Interviewer: The target is small ribosomal subunit protein bS16 from Heliobacterium modesticaldum: MATRIRLKRLGMKKAPFYRVVVADSRSPRDGRFIEEIGYYNPTKEPAILQIDEEKAIKWLSSGAQPSDTVKALLNKAGILDKMAEKKAQA

The starting nanobody, numbered sequentially along its chain, is: QVKLEESGGGLVQAGGSLRLSCAASGSISSILNMGWFRQAPGKEREFVADIFIGDGETYYADSVKGRFTIYRDNYKNTVYLQMNSLKPEDTAVYYCNAIDLSTMLNYWGQGTQVTVSS

Co-folded model of the target and the binder:
């Protein structure tokens, strides 16, 4: 089954906080996920983006499909460029 | 720099509807998400809703879920908040917010007052 990398918002907080998660494509976006690979915290100034590079590369190499928003975040974190370098050299 | 201009606030009776608009201008090509926060007198600013520009995904505070809808115009850099079934508890100044991905900085509008009378 296809896997996806998407944002998941934390519950009932008055401020937004987003986890970057890998989930089965059939899972509800507010439901279960397989693994958290980072987070996006817009409550700080500047906002905080943290991505576990090893986890991100592992899942992307296995064919997990990031949403367009997650793709933009991965690119900001340099992970998409890293993946492209590895692929071109392989 | 990103400039945000809100409109659409006003006075409405409980159970009524309003639509807020937020127009973004300036250096807008790297906006990650836009959204709405609100602040009632004597309370902390709280999240209402946002939309991510890349995939259109939307998120809502539980207090407004099912009543409010955030959406954007595909041809304009404008985000809307449709507010239905308004309650006196929704009374607040509503602020538009945007986050620029290249700098990770927040931008805020001046706010628009929404008042819901019983």
């Amino acid at each position: 089954m296809a896997t996806r990398i998407r944002l998941k918002r934390l519950g009932m907080k008055k401020a937004p906080f987003y986890r970057v998660v890998v989930a089965d494509s059939r899972s509800p976006r507010d439901g279960r996920f397989i693994e958290e690979i980072g987070y996006y915290n817009p409550t700080k100034e500047p906002a905080i983006l943290q991505i576990d590079e090893e986890k991100a590369i592992k899942w992307l190499s296995s064919g997990a499909q990031p949403s367009d928003t997650v793709k933009a975040l991965l690119n900001k974190a340099g992970i998409l460029d890293k993946m492209a370098e590895k692929k071109a050299q392989a | 720099q990103v400039k945000l201009e809100e409109s659409g606030g006003g006075l409405v009776q409980a159970g009524g509807s309003l639509r807020l608009s937020c127009a973004a201008s300036g250096s807008i090509s790297s906006i990650l998400n836009m959204g709405w926060f609100r602040q009632a007198p004597g309370k902390e600013r709280e999240f209402v809703a946002d939309i991510f520009i890349g995939d259109g995904e939307t998120y809502y505070a539980d207090s407004v879920k099912g009543r409010f809808t955030i959406y954007r115009d595909n041809y304009k850099n404008t985000v809307y908040l449709q507010m239905n079934s308004l309650k006196p508890e929704d009374t607040a100044v509503y602020y538009c917010n945007a986050i620029d991905l290249s700098t990770m900085l927040n931008y805020w509008g001046q706010g628009t007052q929404v008042t819901v009378s019983s």

Designer: All structures and binding effects here are computed predictions, not laboratory measurements.

Interviewer: Summarise how the binder swaps L32M and L101V together affect binding.

Designer: Greatly reduced binding is predicted. In the parent sequence, CDR1's Leu32 lies against the target's Tyr40 and Leu73. CDR3's Leu101 rests on target Ala72 and Lys76, with its backbone hydrogen-bonded to Lys76. The mutant has no reliable pose. Flexible methionine or shorter valine may fit poorly, but neither can be singled out.

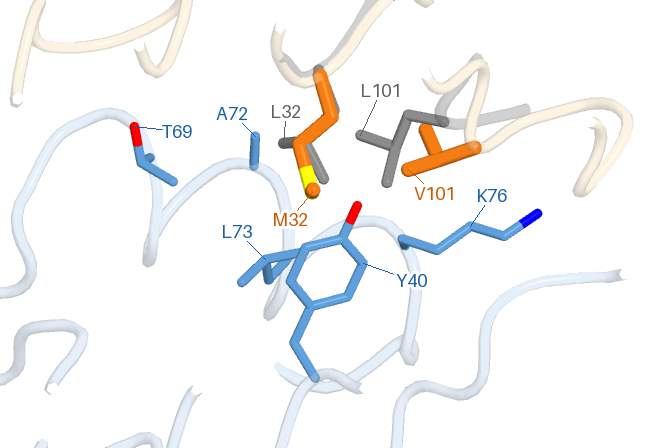
L32M and L101V overlaid on the parent pose near target Tyr40, Ala72, Leu73 and Lys76, with old side chains gray, new ones orange and target residues blue. Only one of the repeated predictions is pictured each time, with dashes for its possible hydrogen bonds; only those that persist from model to model count as bonds in the text.

Interviewer: Tell me what L101P does to affinity.

Designer: It sharply lowers predicted affinity, leaving the pose uncertain. Proline constrains the backbone and lacks leucine's reach, so it may disturb both the packing and the hydrogen bond at the target's Lys76.

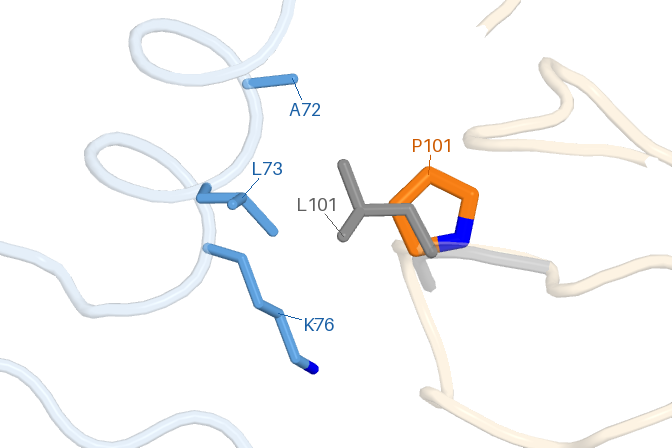
L101P beside target Ala72, Leu73 and Lys76.

Interviewer: Is F52W an improvement on the parent sequence?

Designer: No, a large predicted step backward. CDR2's Phe52 nestles among the target's Leu7, Tyr18, Tyr40 and Thr69. With tryptophan, no dependable pose emerges, perhaps because this largely hydrophobic site cannot accommodate the bigger ring.

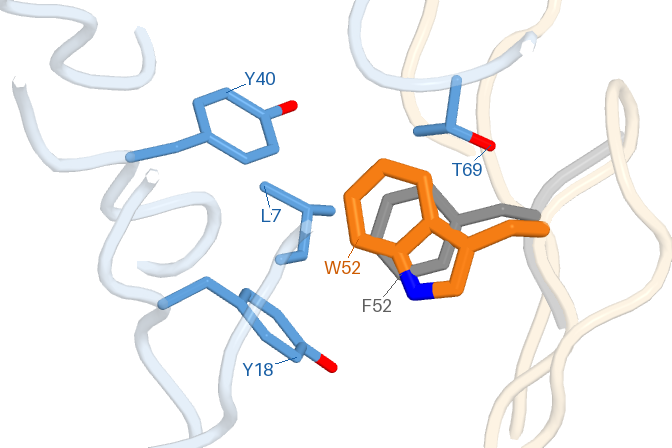
F52W among target Leu7, Tyr18, Tyr40 and Thr69.

Interviewer: What is the binding consequence of T103R?

Designer: Much weaker predicted binding, with no trustworthy pose. Thr103 in CDR3 only grazes the target's Pro46, so its contacts don't explain why a long, positive arginine costs so much.

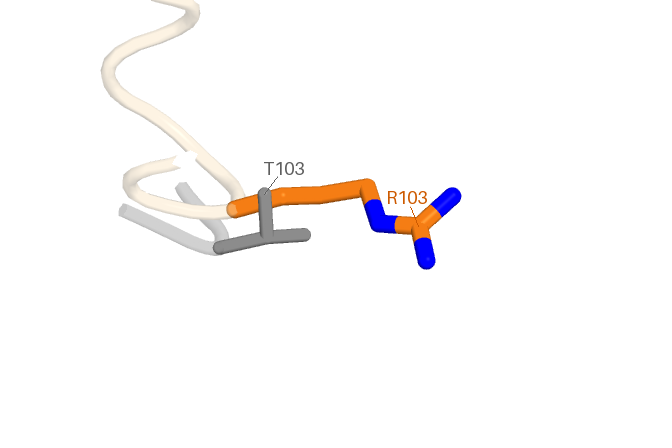
T103R, with no target residue close enough to draw.

Interviewer: What do F52H and Y59R together do to affinity?

Designer: They lower it steeply in the prediction, and the pose is unresolved. Histidine puts a polar ring in Phe52's site. Tyr59, also in CDR2, packs against target Arg9, Tyr18 and Arg29 and hydrogen-bonds to Leu7's backbone. An arginine there might be repelled by the target's arginines, though either swap could be responsible.

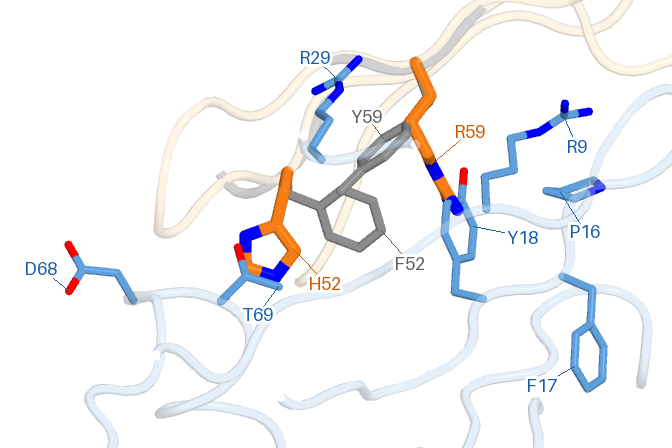
F52H and Y59R overlaid on the parent pose near target Arg9, Tyr18, Arg29 and Thr69.

Interviewer: Does combining L32P and D50V improve on the parent sequence?

Designer: No, it is a major predicted setback, without a credible pose. Proline could bend CDR1 away from the target's Tyr40 and Leu73, while valine cannot make the hydrogen bond from CDR2's Asp50 to target Tyr18. Their effects can't be separated.

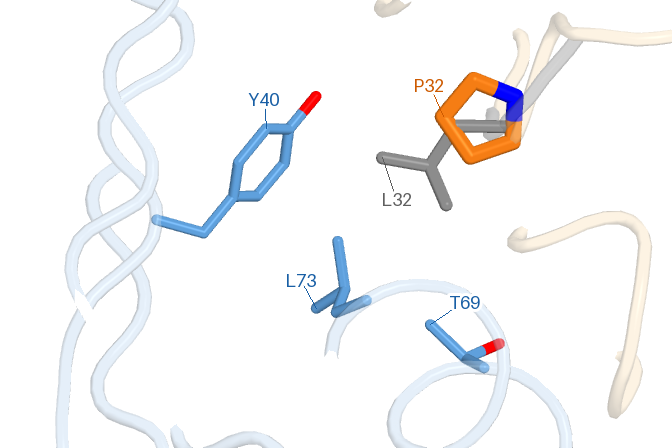
L32P overlaid on the parent pose near target Tyr40, Thr69 and Leu73.

Interviewer: Summarise the effect of F52Q.

Designer: Strongly reduced binding is expected, and the mutant has no settled pose. Flexible, polar glutamine is probably a poor substitute for a flat hydrophobic ring against the target's Leu7, Tyr18 and Tyr40.

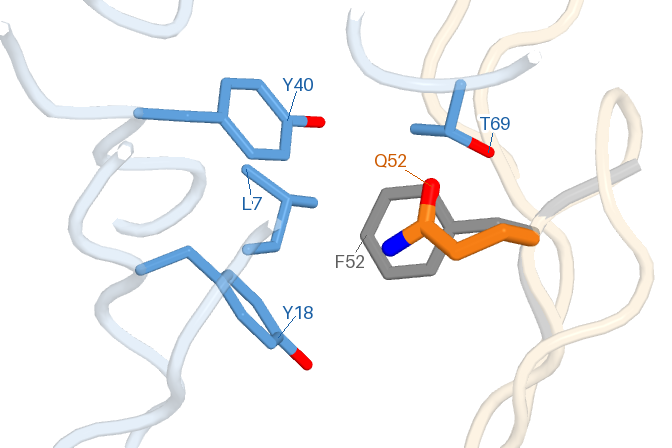
F52Q among target Leu7, Tyr18, Tyr40 and Thr69.

Interviewer: Tell me how Y59G changes affinity.

Designer: It lowers predicted affinity. Glycine gives up tyrosine's packing and its bond to target Leu7, and merely brushes Arg29. Elsewhere, binder Asn33 loses its hydrogen bond to target Tyr40. New contacts, including a salt bridge from binder Glu44 to target Lys14, apparently don't compensate.

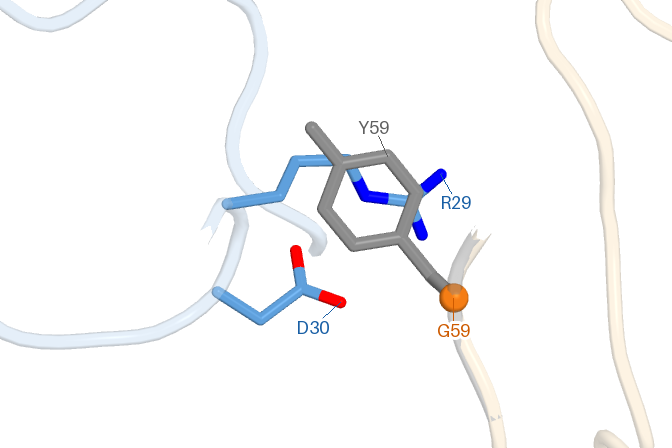
Y59G near target Arg29 and Asp30, with the old binder overlaid on the new pose.

Interviewer: Are T58S and S102D together an improvement?

Designer: Yes, a predicted improvement, and this mutant becomes the parent sequence. Position 58 in CDR2 keeps its backbone hydrogen bond to target Arg29, and position 102 in CDR3 keeps its own to Lys76. Aspartate's negative charge might suit that lysine, but no salt bridge appears. The contacts don't explain the gain or assign it to either swap.

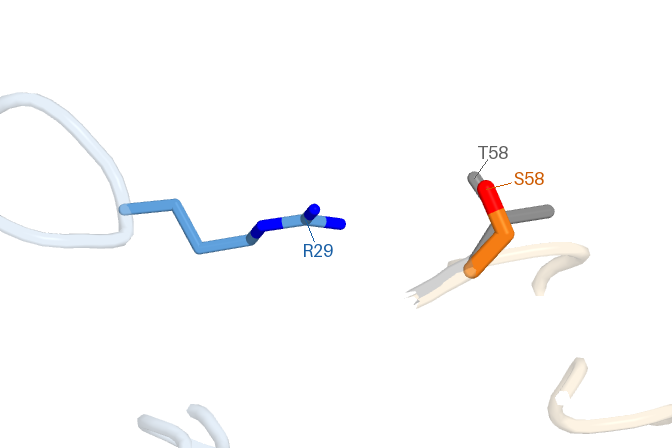
T58S beside target Arg29.

Interviewer: How does I99V affect binding?

Designer: Enhanced binding is predicted, so Val99 joins the parent sequence. Ile99 in CDR3 presses against the target's Pro42, whereas valine lightly touches Tyr40, Pro42 and Ala47. Trimming a methyl group may let the loop settle more comfortably.

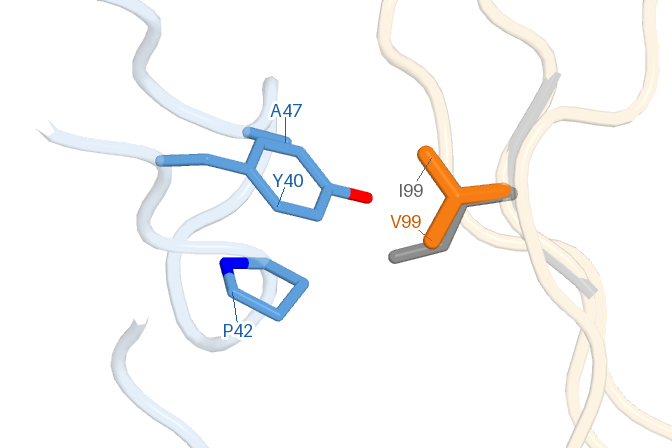
I99V near target Tyr40, Pro42 and Ala47.

Interviewer: What does G54A do to affinity?

Designer: It raises computed affinity and is carried forward too. Gly54 in CDR2 only skims the target's Asp68 and Thr69 at the start of a helix. Alanine's methyl group packs against Asp68, plausibly filling a small gap and steadying the loop.

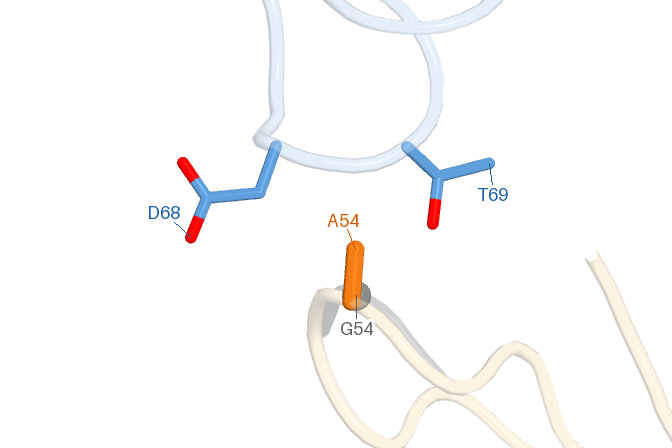
G54A beside target Asp68 and Thr69.

Interviewer: Does L105I improve on the parent sequence?

Designer: No, the two are predicted to be roughly equal, so leucine stays. Leu105 in CDR3 lies against target Pro46, while isoleucine just grazes Glu45. Framework Glu46 gains contact with target Lys14. Either that offsets the loss or the Pro46 contact matters little.

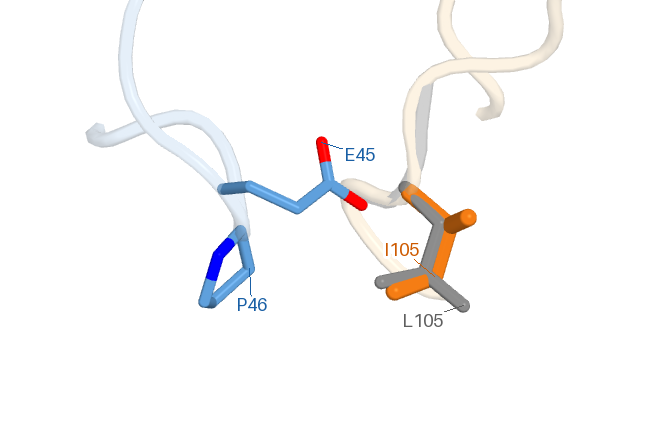
L105I near target Glu45 and Pro46.

Interviewer: Summarise the consequence of N106Y.

Designer: Greatly reduced binding in the model. CDR3's Asn106 hydrogen-bonds to the target's Glu45 and the backbones of Pro42 and Lys44. Tyrosine packs along this loop but keeps only the bond to Pro42. Binder Phe47 and Leu105 also lose contact with target Ala15 and Pro46, respectively. Despite new contacts, including a hydrogen bond from binder Trp108 to Glu45, the bulky ring seems unable to replace the compact amide's network.

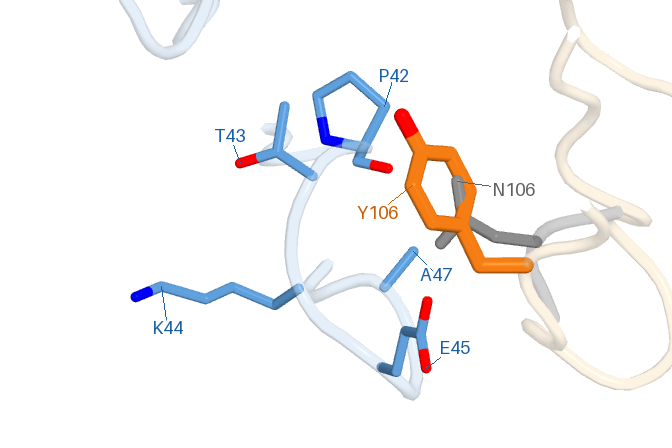
N106Y beside target Pro42, Thr43, Lys44 and Glu45.

Interviewer: Tell me what N33K does to affinity.

Designer: It lowers predicted affinity considerably. CDR1's Asn33 hydrogen-bonds to the target's Tyr40, whereas lysine only packs against Tyr40 and Pro42. Binder Asn106 loses its bond to Pro42, and binder Phe47 its contact with Ala15. The longer, charged side chain probably unsettles the surrounding fit.

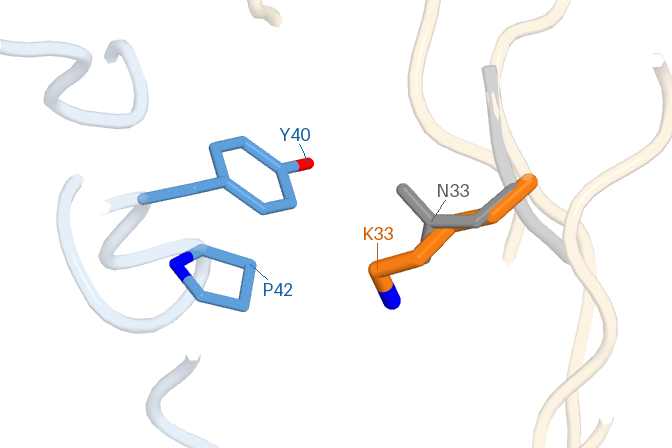
N33K beside target Tyr40 and Pro42.

Interviewer: Is F52Y an improvement?

Designer: No, a large step backward in the prediction. Tyrosine touches the same target residues as phenylalanine, so the contacts alone don't explain it. Its hydroxyl may be crowded or buried without a partner. Given the other swaps here, the site appears selective for both size and nonpolar character.

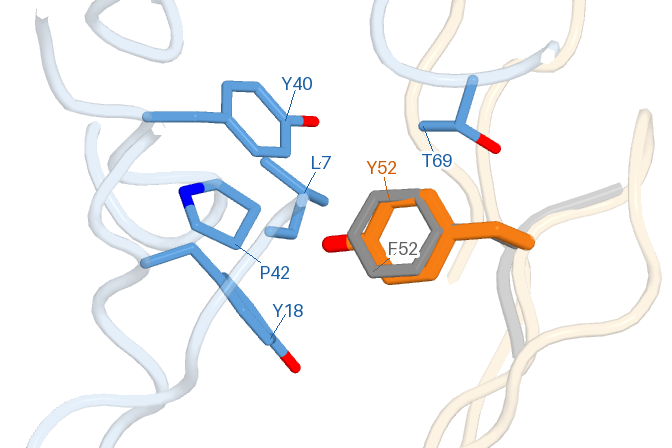
F52Y among target Leu7, Tyr18, Tyr40 and Thr69.

Interviewer: What is the effect of Y59L on binding?

Designer: Reduced binding is predicted. In the current parent sequence, Tyr59 packs against target Arg9, Tyr18 and Arg29. Leucine keeps Arg9 and Tyr18 but loses Arg29, despite new packing by binder Glu46 and Asp55 elsewhere. As with glycine, the likely cost is losing a broad aromatic face that suits arginine's flat, charged tip.

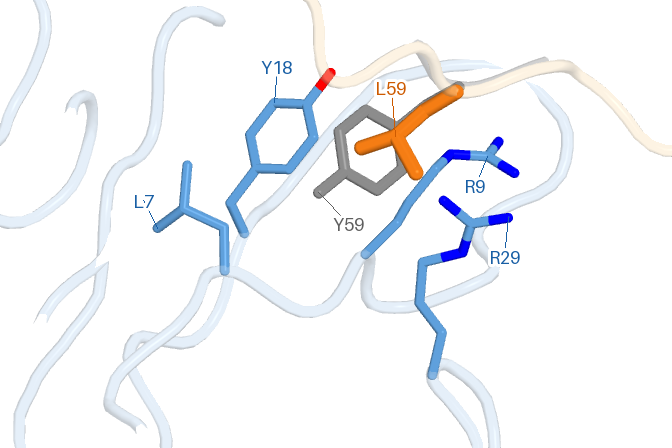
Y59L near target Leu7, Arg9, Tyr18 and Arg29.

Interviewer: Which design comes out best overall?

Designer: The one carrying G54A, T58S, I99V and S102D. It has a confidently modelled interface and far better predicted binding than the start: QVKLEESGGGLVQAGGSLRLSCAASGSISSILNMGWFRQAPGKEREFVADIFIADGESYYADSVKGRFTIYRDNYKNTVYLQMNSLKPEDTAVYYCNAVDLDTMLNYWGQGTQVTVSS

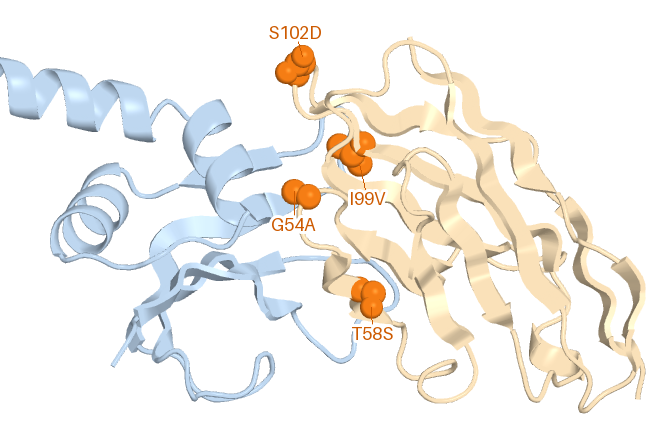
The final complex, with the target pale blue, the binder pale orange and side chains that differ from the start as orange spheres.

Interviewer: What does this target want from a binder?

Designer: The predictions favor phenylalanine at binder position 52, against target Leu7, Tyr18, Tyr40 and Thr69, and tyrosine at 59, against Arg9, Tyr18 and Arg29. They favor compact hydrogen-bonding asparagines at 33 and 106, facing Tyr40 and the loop from Pro42 to Glu45, and leucine at 101 against Ala72 and Lys76.

The best model also has binder Leu32 on target Tyr40 and Leu73, Asp50 bonded to Tyr18, Asp55 bonded to Thr69, and Glu57 paired with Arg29. Binder Phe47 and Met104 combine packing with backbone bonds to target Lys14 and Ala47, respectively. None of these is varied alone, so their individual importance is uncertain.

Predicted gains come from modest swaps: alanine at 54, valine at 99, and serine at 58 together with aspartate at 102. Position 105 tolerates leucine or isoleucine. The predictions argue against larger or more polar residues at 52, losing the ring at 59, lysine at 33, tyrosine at 106, proline at 101 and arginine at 103.